# Design review: a minibinder for a CobQ/CobB/MinD/ParA domain

The target was a CobQ/CobB/MinD/ParA nucleotide binding domain-containing protein from Thermodesulfobacteriota.

Target sequence: MMISITSGKGGVGKTSLAVNLALALSPEYKVLLVDADLGLANVDIMLSIAPKVTVKHVLLEGRSIREAVVEGGYGFHVLPAASGVVELVQPDSDMKGALELGLNELASSYDLLLFDTGAGISPAVLWFNCLAGYTIVVFTPEPTSITDAYALIKVLYRDYGQKNFLLVANQASQKEGEQYFLHLKKVIDSYLGANPIFLGAIPKDPALAQSIRSQKPLLAYHRETKAAKAILEIAEKIKSFIPVTRKNSLLSNS

Starting binder, 88 residues: SKPPELFDFVIDLLRAGVGPDEPIDPELVDLDDLPDFTPEELAEMAREIYREFLAEMADRERRGESPLGMFDILPNAMERVVERFRRR

Modelled complex:
């Protein structure tokens, strides 16, 4: 299963959420976290890893995509991006084709590929979101964040054929987040018809800011905080979208 | 009742940080979803909707209210303004 995490604007906590969801799901699932902002490495900074082979070497130097996969340090794997590589900010059709083939090859080895996309509506961001079966859209309770989330969902729904939207309200209480979701859902249903699902809200929490500065995922060190509990509840809801593979089904197929 | 292209145009004004008194060029209002209105009328409708939306958001902020329900404010303003223009 492939699930993307995206946002209409930067600074909404998307990459931190992606890392913590990968950590939360890794006890039960084989998870690959893909840093899908290919020219601006974020996941390796968040996890304090220093990869030797990245998507740059795969796409520009012909290395195997399996060589770019690294341990995330918390029970999941990472496909890291390259930092400061302008050619990868807007990959051409040949690069997209090679990356899609490599990601499909990797998908057979994992229960979940989790894409941490760039923010906004650039062609690269939209392309990654179209590979996913479900798109998680992160927003904050600020008017511009909410309108940017609507604009992103509109483009993905109308122009790119994505139908499955899961919403997370960051920096909001559960009550506030649900109220913002219901208002946004009403508009999305009325003007687009996409019928989004609410995953939950993540409250403001100083522990999140501290985890980012320390390069240590919140759920690895501070599982009892309000934000950590909220992220764990969101992870539980995500499990319903991940297919369960049973050993007996594998044995019935020659 | 709620034209999706007019709604989207007003959302784009907000995202661009357009001031409430900035003129809207009718040539930039490429909306065919309201065939009873000229481009000039659509531009004026969009400006009136945008002004009402911004004014209500500012009023709620002054009262210490959260921006909760901004997506109720905008559709409600659209409904009022479109109806006013239809009645002439």
């Amino acid at each position: 299963m492939m699930i993307s995490i995206t946002s209409g604007k930067g600074g909404v906590g998307k990459t931190s959420l992606a890392v913590n969801l990968a950590l939360a799901l890794s006890p039960e699932y084989k998870v690959l976290l893909v840093d899908a902002d290919l020219g601006l490495a974020n996941v390796d900074i968040m996890l304090s890893i220093a990869p030797k082979v990245t998507v740059k070497h795969v796409l520009l130097e012909g290395r195997s995509i399996r060589e770019a996969v690294v341990e995330g340090g918390y029970g999941f794997h990472v496909l890291p991006a390259a930092s400061g590589v302008v050619e990868l900010v807007q990959p051409d059709s040949d690069m997209k084709g090679a990356l899609e083939l490599g990601l499909n090859e990797l998908a057979s080895s994992y229960d979940l590929l989790l894409f941490d996309t760039g923010a906004g509506i650039s062609p690269a961001v939209l392309w990654f979101n179209c590979l996913a079966g479900y798109t998680i859209v992160v927003f904050t309770p600020e008017p511009t964040s909410i309108t940017d989330a609507y604009a992103l969902i509109k483009v993905l729904y109308r122009d790119y054929g994505q139908k499955n939207f899961l919403l997370v309200a960051n920096q909001a209480s559960q009550k506030e987040g649900e109220q913002y979701f219901l208002h946004l859902k009403k508009v999305i249903d009325s003007y687009l018809g996409a019928n989004p699902i609410f995953l939950g809200a993540i409250p403001k929490d100083p522990a999140l800011a501290q985890s980012i500065r320390s390069q240590k995922p919140l759920l690895a060190y501070h599982r009892e905080t309000k934000a950590a509990k909220a992220i764990l509840e969101i992870a539980e809801k995500i499990k319903s979208f991940i297919p369960v593979t049973r050993k007996n089904s594998l044995l019935s197929n020659s | 009742s709620k034209p999706p292209e007019l709604f989207d145009f007003v959302i784009d004004l907000l995202r661009a940080g357009v001031g409430p008194d900035e003129p809207i060029d009718p040539e930039l209002v490429d909306l065919d979803d309201l065939p009873d209105f000229t481009p000039e009328e659509l531009a004026e409708m969009a400006r009136e909707i945008y002004r009402e939306f911004l004014a209500e958001m500012a009023d709620r902020e002054r009262r210490g209210e959260s921006p909760l329900g901004m997506f109720d404010i905008l559709p409600n303003a659209m409904e009022r303004v479109v109806e006013r223009f239809r009645r002439r």

The site lay on target helices spanning Pro143 to Arg158 and Gln179 to Tyr191, a mixture of aromatic, aliphatic and polar side chains. All structures and outcomes here were computed, with each design judged at its predicted interface, and none was measured. Each step made replacements in the incumbent, the best binder up to that point. The starting binder had no reliably predicted position on the target.

## The binder's first and third helices

With D8Q+P75K, the complex was predicted to be less stable. The step removed an acid from helix 1 and added a base to helix 3. Neither design docked convincingly, so contacts offered no explanation.

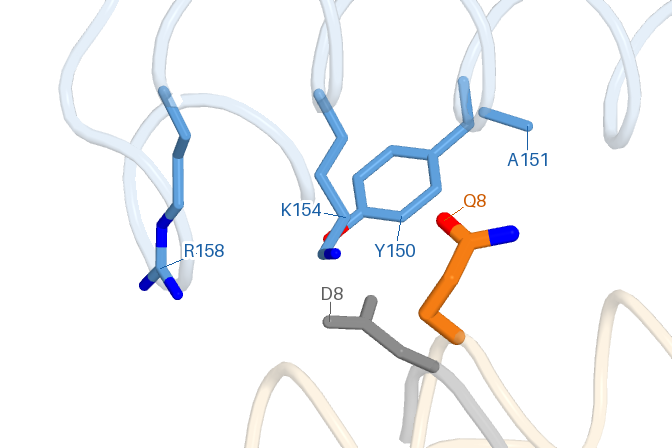
D8Q near target Tyr150, Lys154 and Arg158, with the old side chain gray, the new one orange and target residues blue. Each close-up shows one of several predicted models, with close polar atoms joined by dashes; the text counts only contacts that most of the models share.

After D8S+L14P+P67L, the binder was predicted to bind more loosely, and its placement stayed uncertain. Proline at position 14 could have disrupted helix 1, but its effect was inseparable from the other replacements.

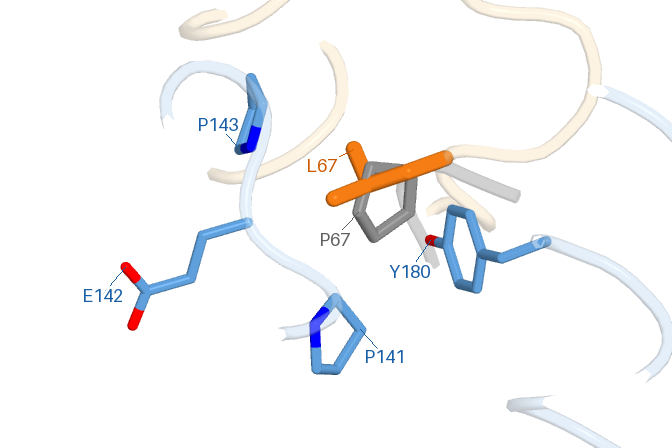
P67L near target Pro141, Glu142, Pro143 and Tyr180.

Applied to the incumbent, F71D disfavored binding in the prediction. Trading an aromatic ring in helix 3 for a small acid plausibly cost hydrophobic surface, though there was no dependable pose in which to check.

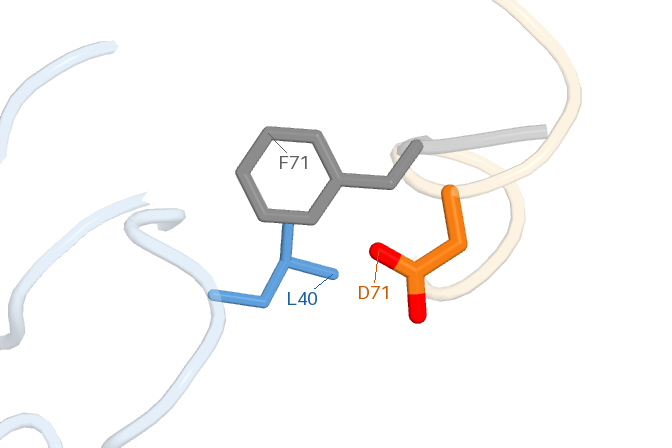
F71D near target Leu40, with the old binder laid onto the new pose.

Introducing R15T+G69N+F71W decreased the predicted affinity. Helix 1 lost a positive charge, a loop lost a flexible glycine and helix 3 gained a larger ring. Docking remained unresolved, and so did the cause.

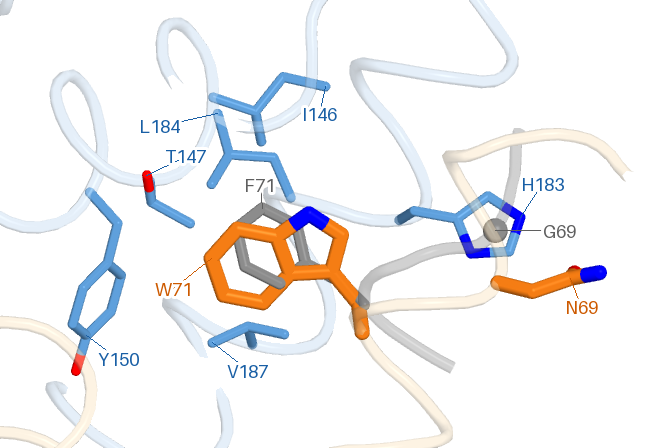
F71W and G69N near target Ile146, Tyr150, His183 and Val187.

With L14Y, the complex was expected to be more stable, and this design became the incumbent. A well-defined pose appeared, with the new Tyr14 in helix 1 resting against target Pro143 and Thr147. Aromatic rings pack well against proline, which may have helped settle the binder.

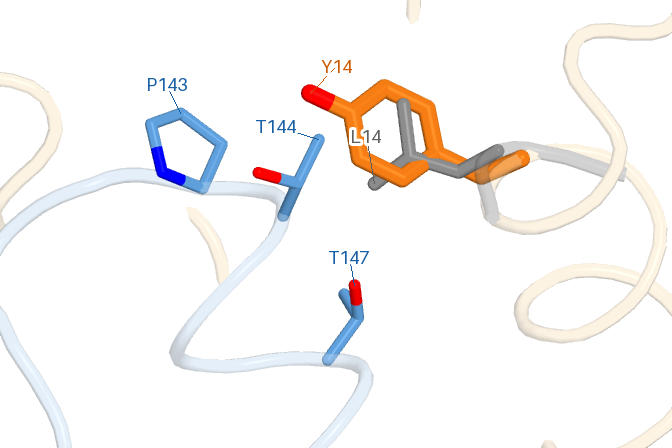
L14Y near target Pro143, Thr144 and Thr147.

## Helix 1 and the loop before helix 3

After F7M, the binder was expected to bind far more loosely. Its Phe7, in helix 1, had sat against target Tyr150, Val187 and Tyr191, and with methionine the pose became unreliable. A flexible chain apparently could not stand in for a flat ring beside those tyrosines.

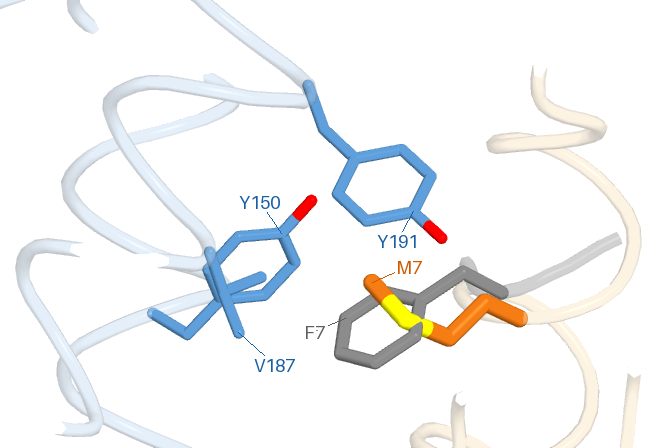
F7M near target Tyr150, Val187 and Tyr191.

Applied to the incumbent, R15K+L68I was predicted to disfavor binding. Binder Arg15 had formed a salt bridge with target Asp148 and lain against Thr147 and Ala151, while Leu68, in the binder's loop, had touched target Gln179, Tyr180 and His183. Charge and hydrophobicity were conserved, yet the pose became uncertain. Either change of shape could have been responsible.

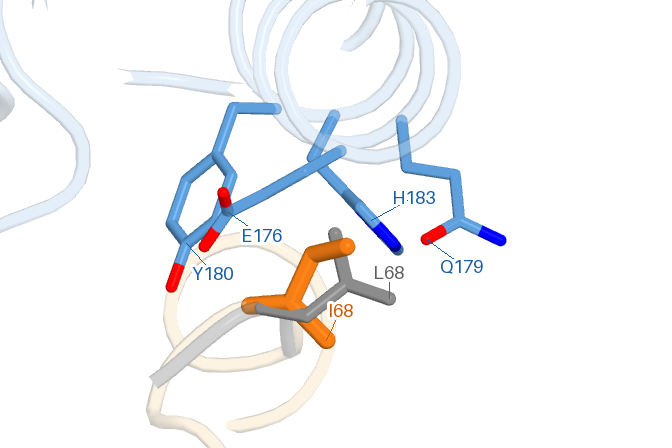
L68I near target Gln179, Tyr180 and His183.

Introducing F7L sharply decreased the computed affinity. As with methionine, no convincing pose remained to replace the packing of Phe7 on target Tyr150, Val187 and Tyr191. Together the variants suggested that hydrophobicity alone was insufficient here.

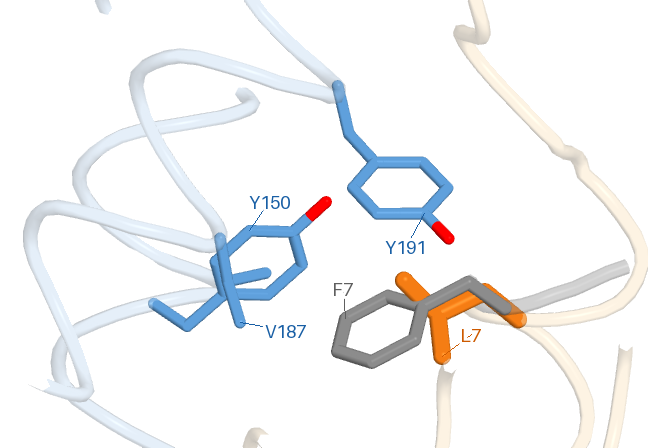
F7L near target Tyr150, Val187 and Tyr191.

With D8K+D12Y+L68I, the modelled complex was much less stable and no longer had a clear pose. Binder Asp8 had hydrogen-bonded to target Tyr150, lain against Lys154 and paired with Arg158, so lysine would have faced like charges. That was a plausible cause, but an unproven one: Asp12, which had no steady target contact, and Leu68 changed too.

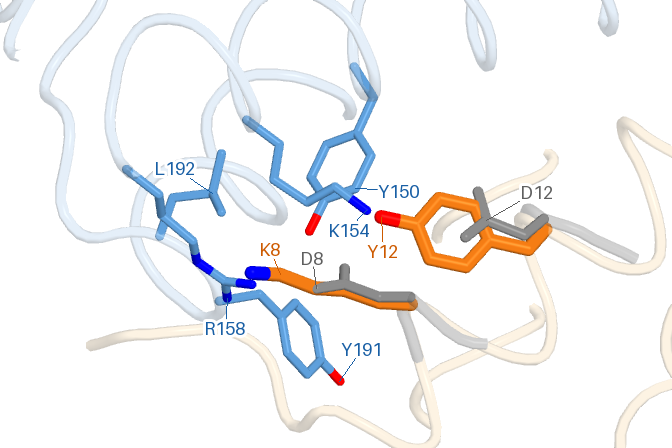
D8K and D12Y near target Tyr150, Lys154 and Arg158, with the variant laid onto the earlier design's pose.

## Around target Pro143 and Tyr180

After M70I, the binder was predicted to bind about as before, and the incumbent stayed. Met70, in binder helix 3, had contacted target Pro143. Isoleucine kept that contact and added Thr147 without evident benefit.

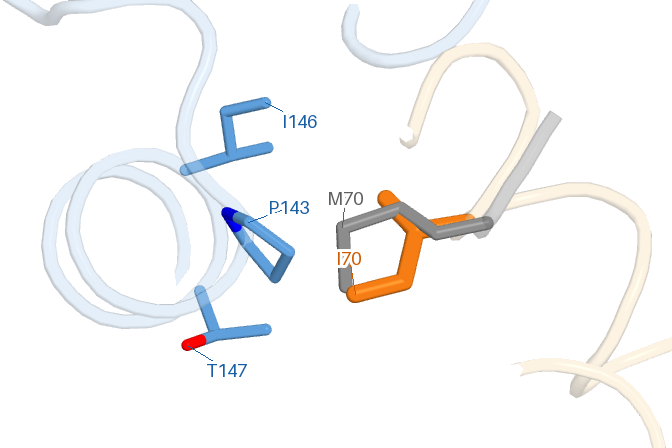
M70I near target Pro143, Ile146 and Thr147.

Applied to the incumbent, Y14I+M57L+M70Q strongly disfavored binding in the prediction, leaving no trustworthy pose. All the replaced residues, including Met57 in helix 2, had packed against target Pro143. Disturbing that shared nonpolar cover probably mattered, though no single replacement could be blamed.

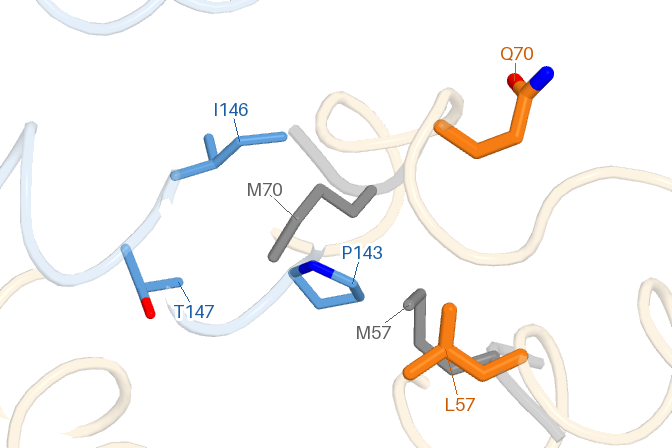
M70Q and M57L near target Pro143, Ile146 and Thr147, with the variant laid onto the earlier design's pose.

Introducing L68A increased the predicted affinity, and the replacement was carried forward. Alanine retained the loop's contacts with target Gln179 and Tyr180 but gave up His183. The lost contact did not explain the gain; perhaps a smaller side chain let the loop sit more comfortably.

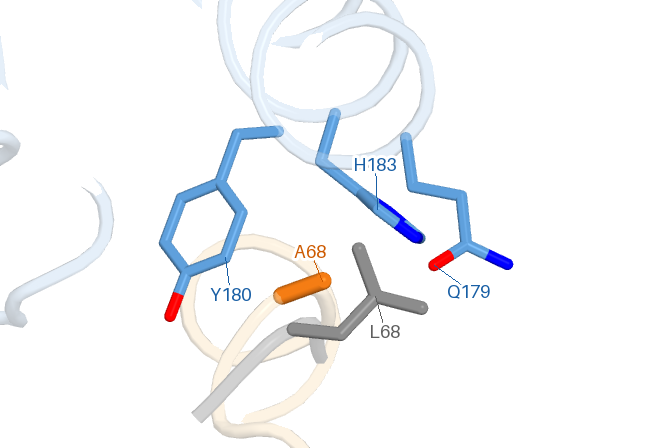
L68A near target Gln179, Tyr180 and His183.

With M70P, the complex was expected to be about as stable as before, so methionine stayed. Met70 had by then reached target Ile146 as well as Pro143, and proline kept both while adding Thr147. Other changes seemed to balance: binder Met78 met target Tyr191, for example, while binder Asp72 lost its hydrogen bond to His183.

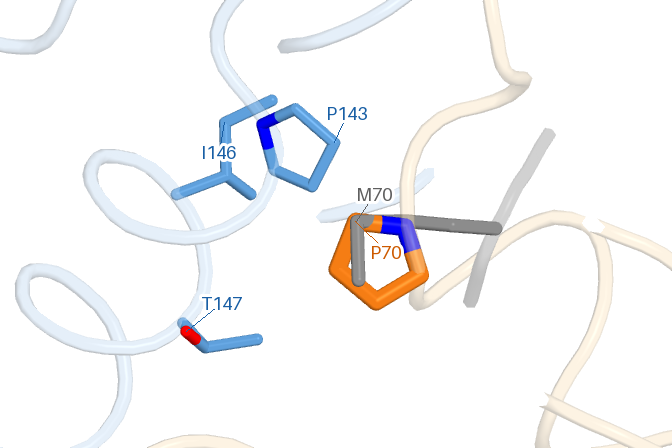
M70P near target Pro143, Ile146 and Thr147.

After M70A, the binder was predicted to bind more loosely. Alanine made no steady contact with target Pro143 or Ile146, and binder Asp72 lost its salt bridge to target Lys186. Since isoleucine and proline had been tolerated, position 70 seemed to need enough nonpolar bulk to reach the surface.

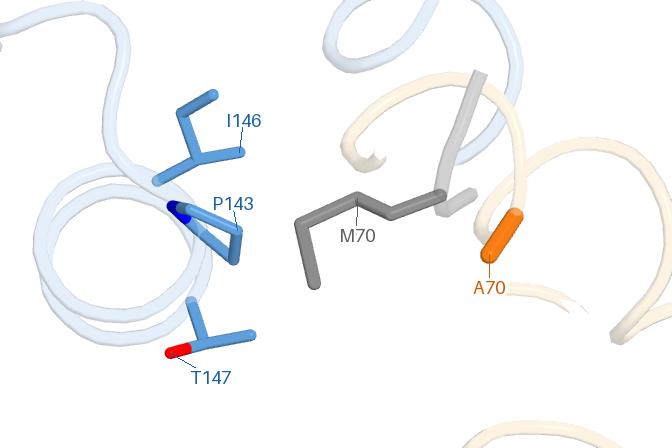
M70A near target Pro143, Ile146 and Thr147.

Applied to the incumbent, P67Y+N76D favored binding in the prediction, and both replacements were kept. In the loop, Tyr67 preserved proline's packing on target Pro143 and Tyr180 and added a backbone hydrogen bond to Tyr180. Binder Ala68 also reached target His183. Position 76, in helix 3, made no steady contact before or after. The new bond was a plausible contributor, but neither replacement was tested alone.

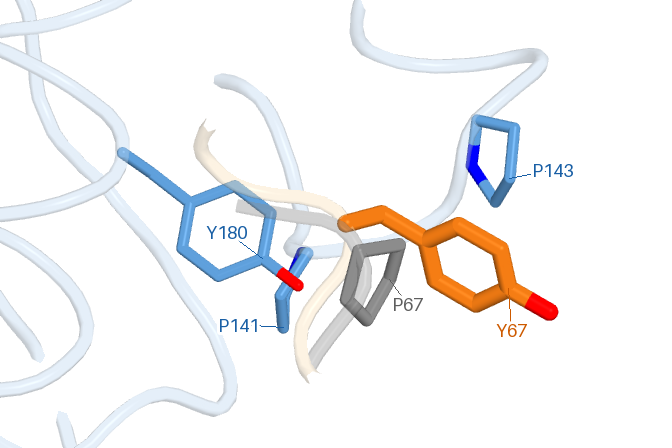
P67Y near target Pro141, Pro143 and Tyr180.

## The helical face and its periphery

Introducing I11V+M70I+P75I increased the computed affinity and gave a new incumbent. Val11 only grazed target Thr147 and Tyr150, whereas Ile11 had packed on Thr147. Ile70 kept Pro143 but lost Ile146, and position 75 still only brushed Tyr191. New packing arose elsewhere, from binder Pro4 on target Tyr191 and binder Phe71 on target Tyr150 and Leu184, while binder Met78 left Tyr191. This suggested that the helices had reseated, with no single replacement clearly responsible.

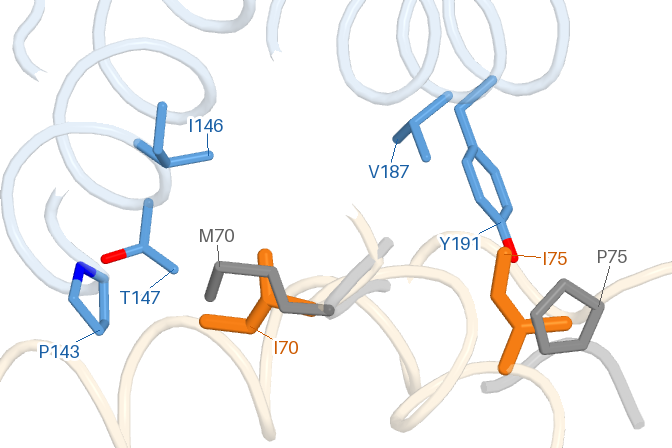
M70I and P75I near target Pro143, Ile146, Thr147, Val187 and Tyr191.

With G19D+I49A+I73A, the complex was predicted to be about as stable as before, and the incumbent stayed. These positions, in a loop, helix 2 and helix 3, had no steady target contact in either design, consistent with the neutral outcome.

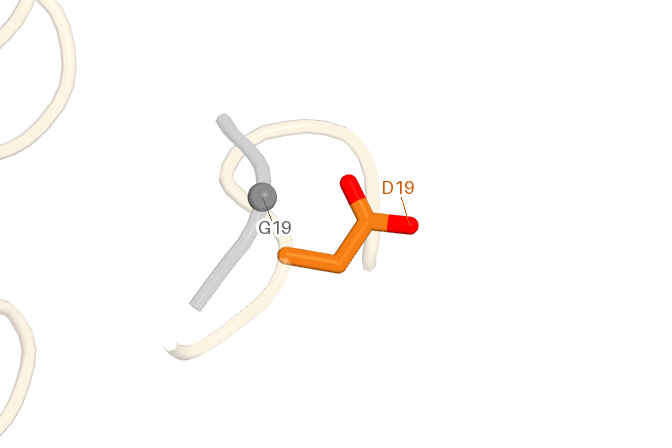
G19D, with no target residue close enough to be drawn.

## The interface as a whole

The best design carried I11V+L14Y+P67Y+L68A+M70I+P75I+N76D. It had a confidently modelled interface and was predicted to bind far better than the start.

Final binder: SKPPELFDFVVDLYRAGVGPDEPIDPELVDLDDLPDFTPEELAEMAREIYREFLAEMADRERRGESYAGIFDILIDAMERVVERFRRR

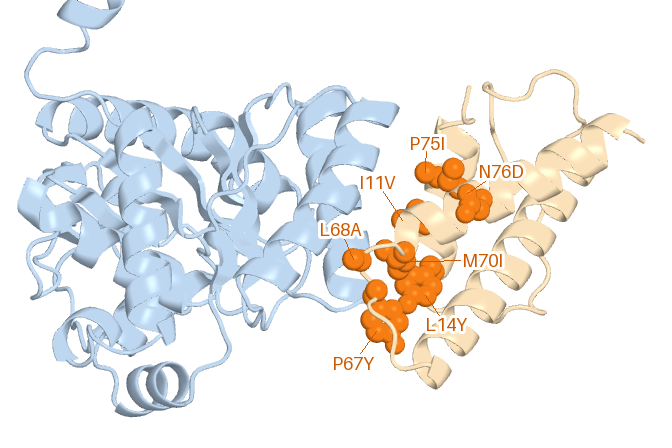
The whole final complex, with the target pale blue, the binder pale orange and side chains that differ from the start as orange spheres.

The predictions favored aromatic anchors on this target. Binder Phe7 suited the patch of target Tyr150, Val187 and Tyr191, and binder Tyr14 suited Pro143 and Thr147. Binder Phe71 lay between the target helices, against Ile146, Thr147, Tyr150, Leu184 and Val187, although it was varied only before a clear pose existed.

Around target Pro143 and Tyr180, the favored binder had Met57, a medium nonpolar side chain at 70, a small one at 68 and tyrosine at 67, with hydrogen bonds to Tyr180 from Ser66 and through a backbone contact at Tyr67. It also matched the target's charges, with Asp8 against Lys154 and Arg158, Arg15 against Asp148, and Asp72 against Lys186, though none of these pairings was tested by a lone replacement.

The predictions argued most clearly against methionine or leucine at binder position 7, aspartate at 71 and alanine at 70. On the weaker evidence of combined replacements, they also discouraged lysine at 8 or 15, isoleucine at 68, and altering several residues around target Pro143 at once.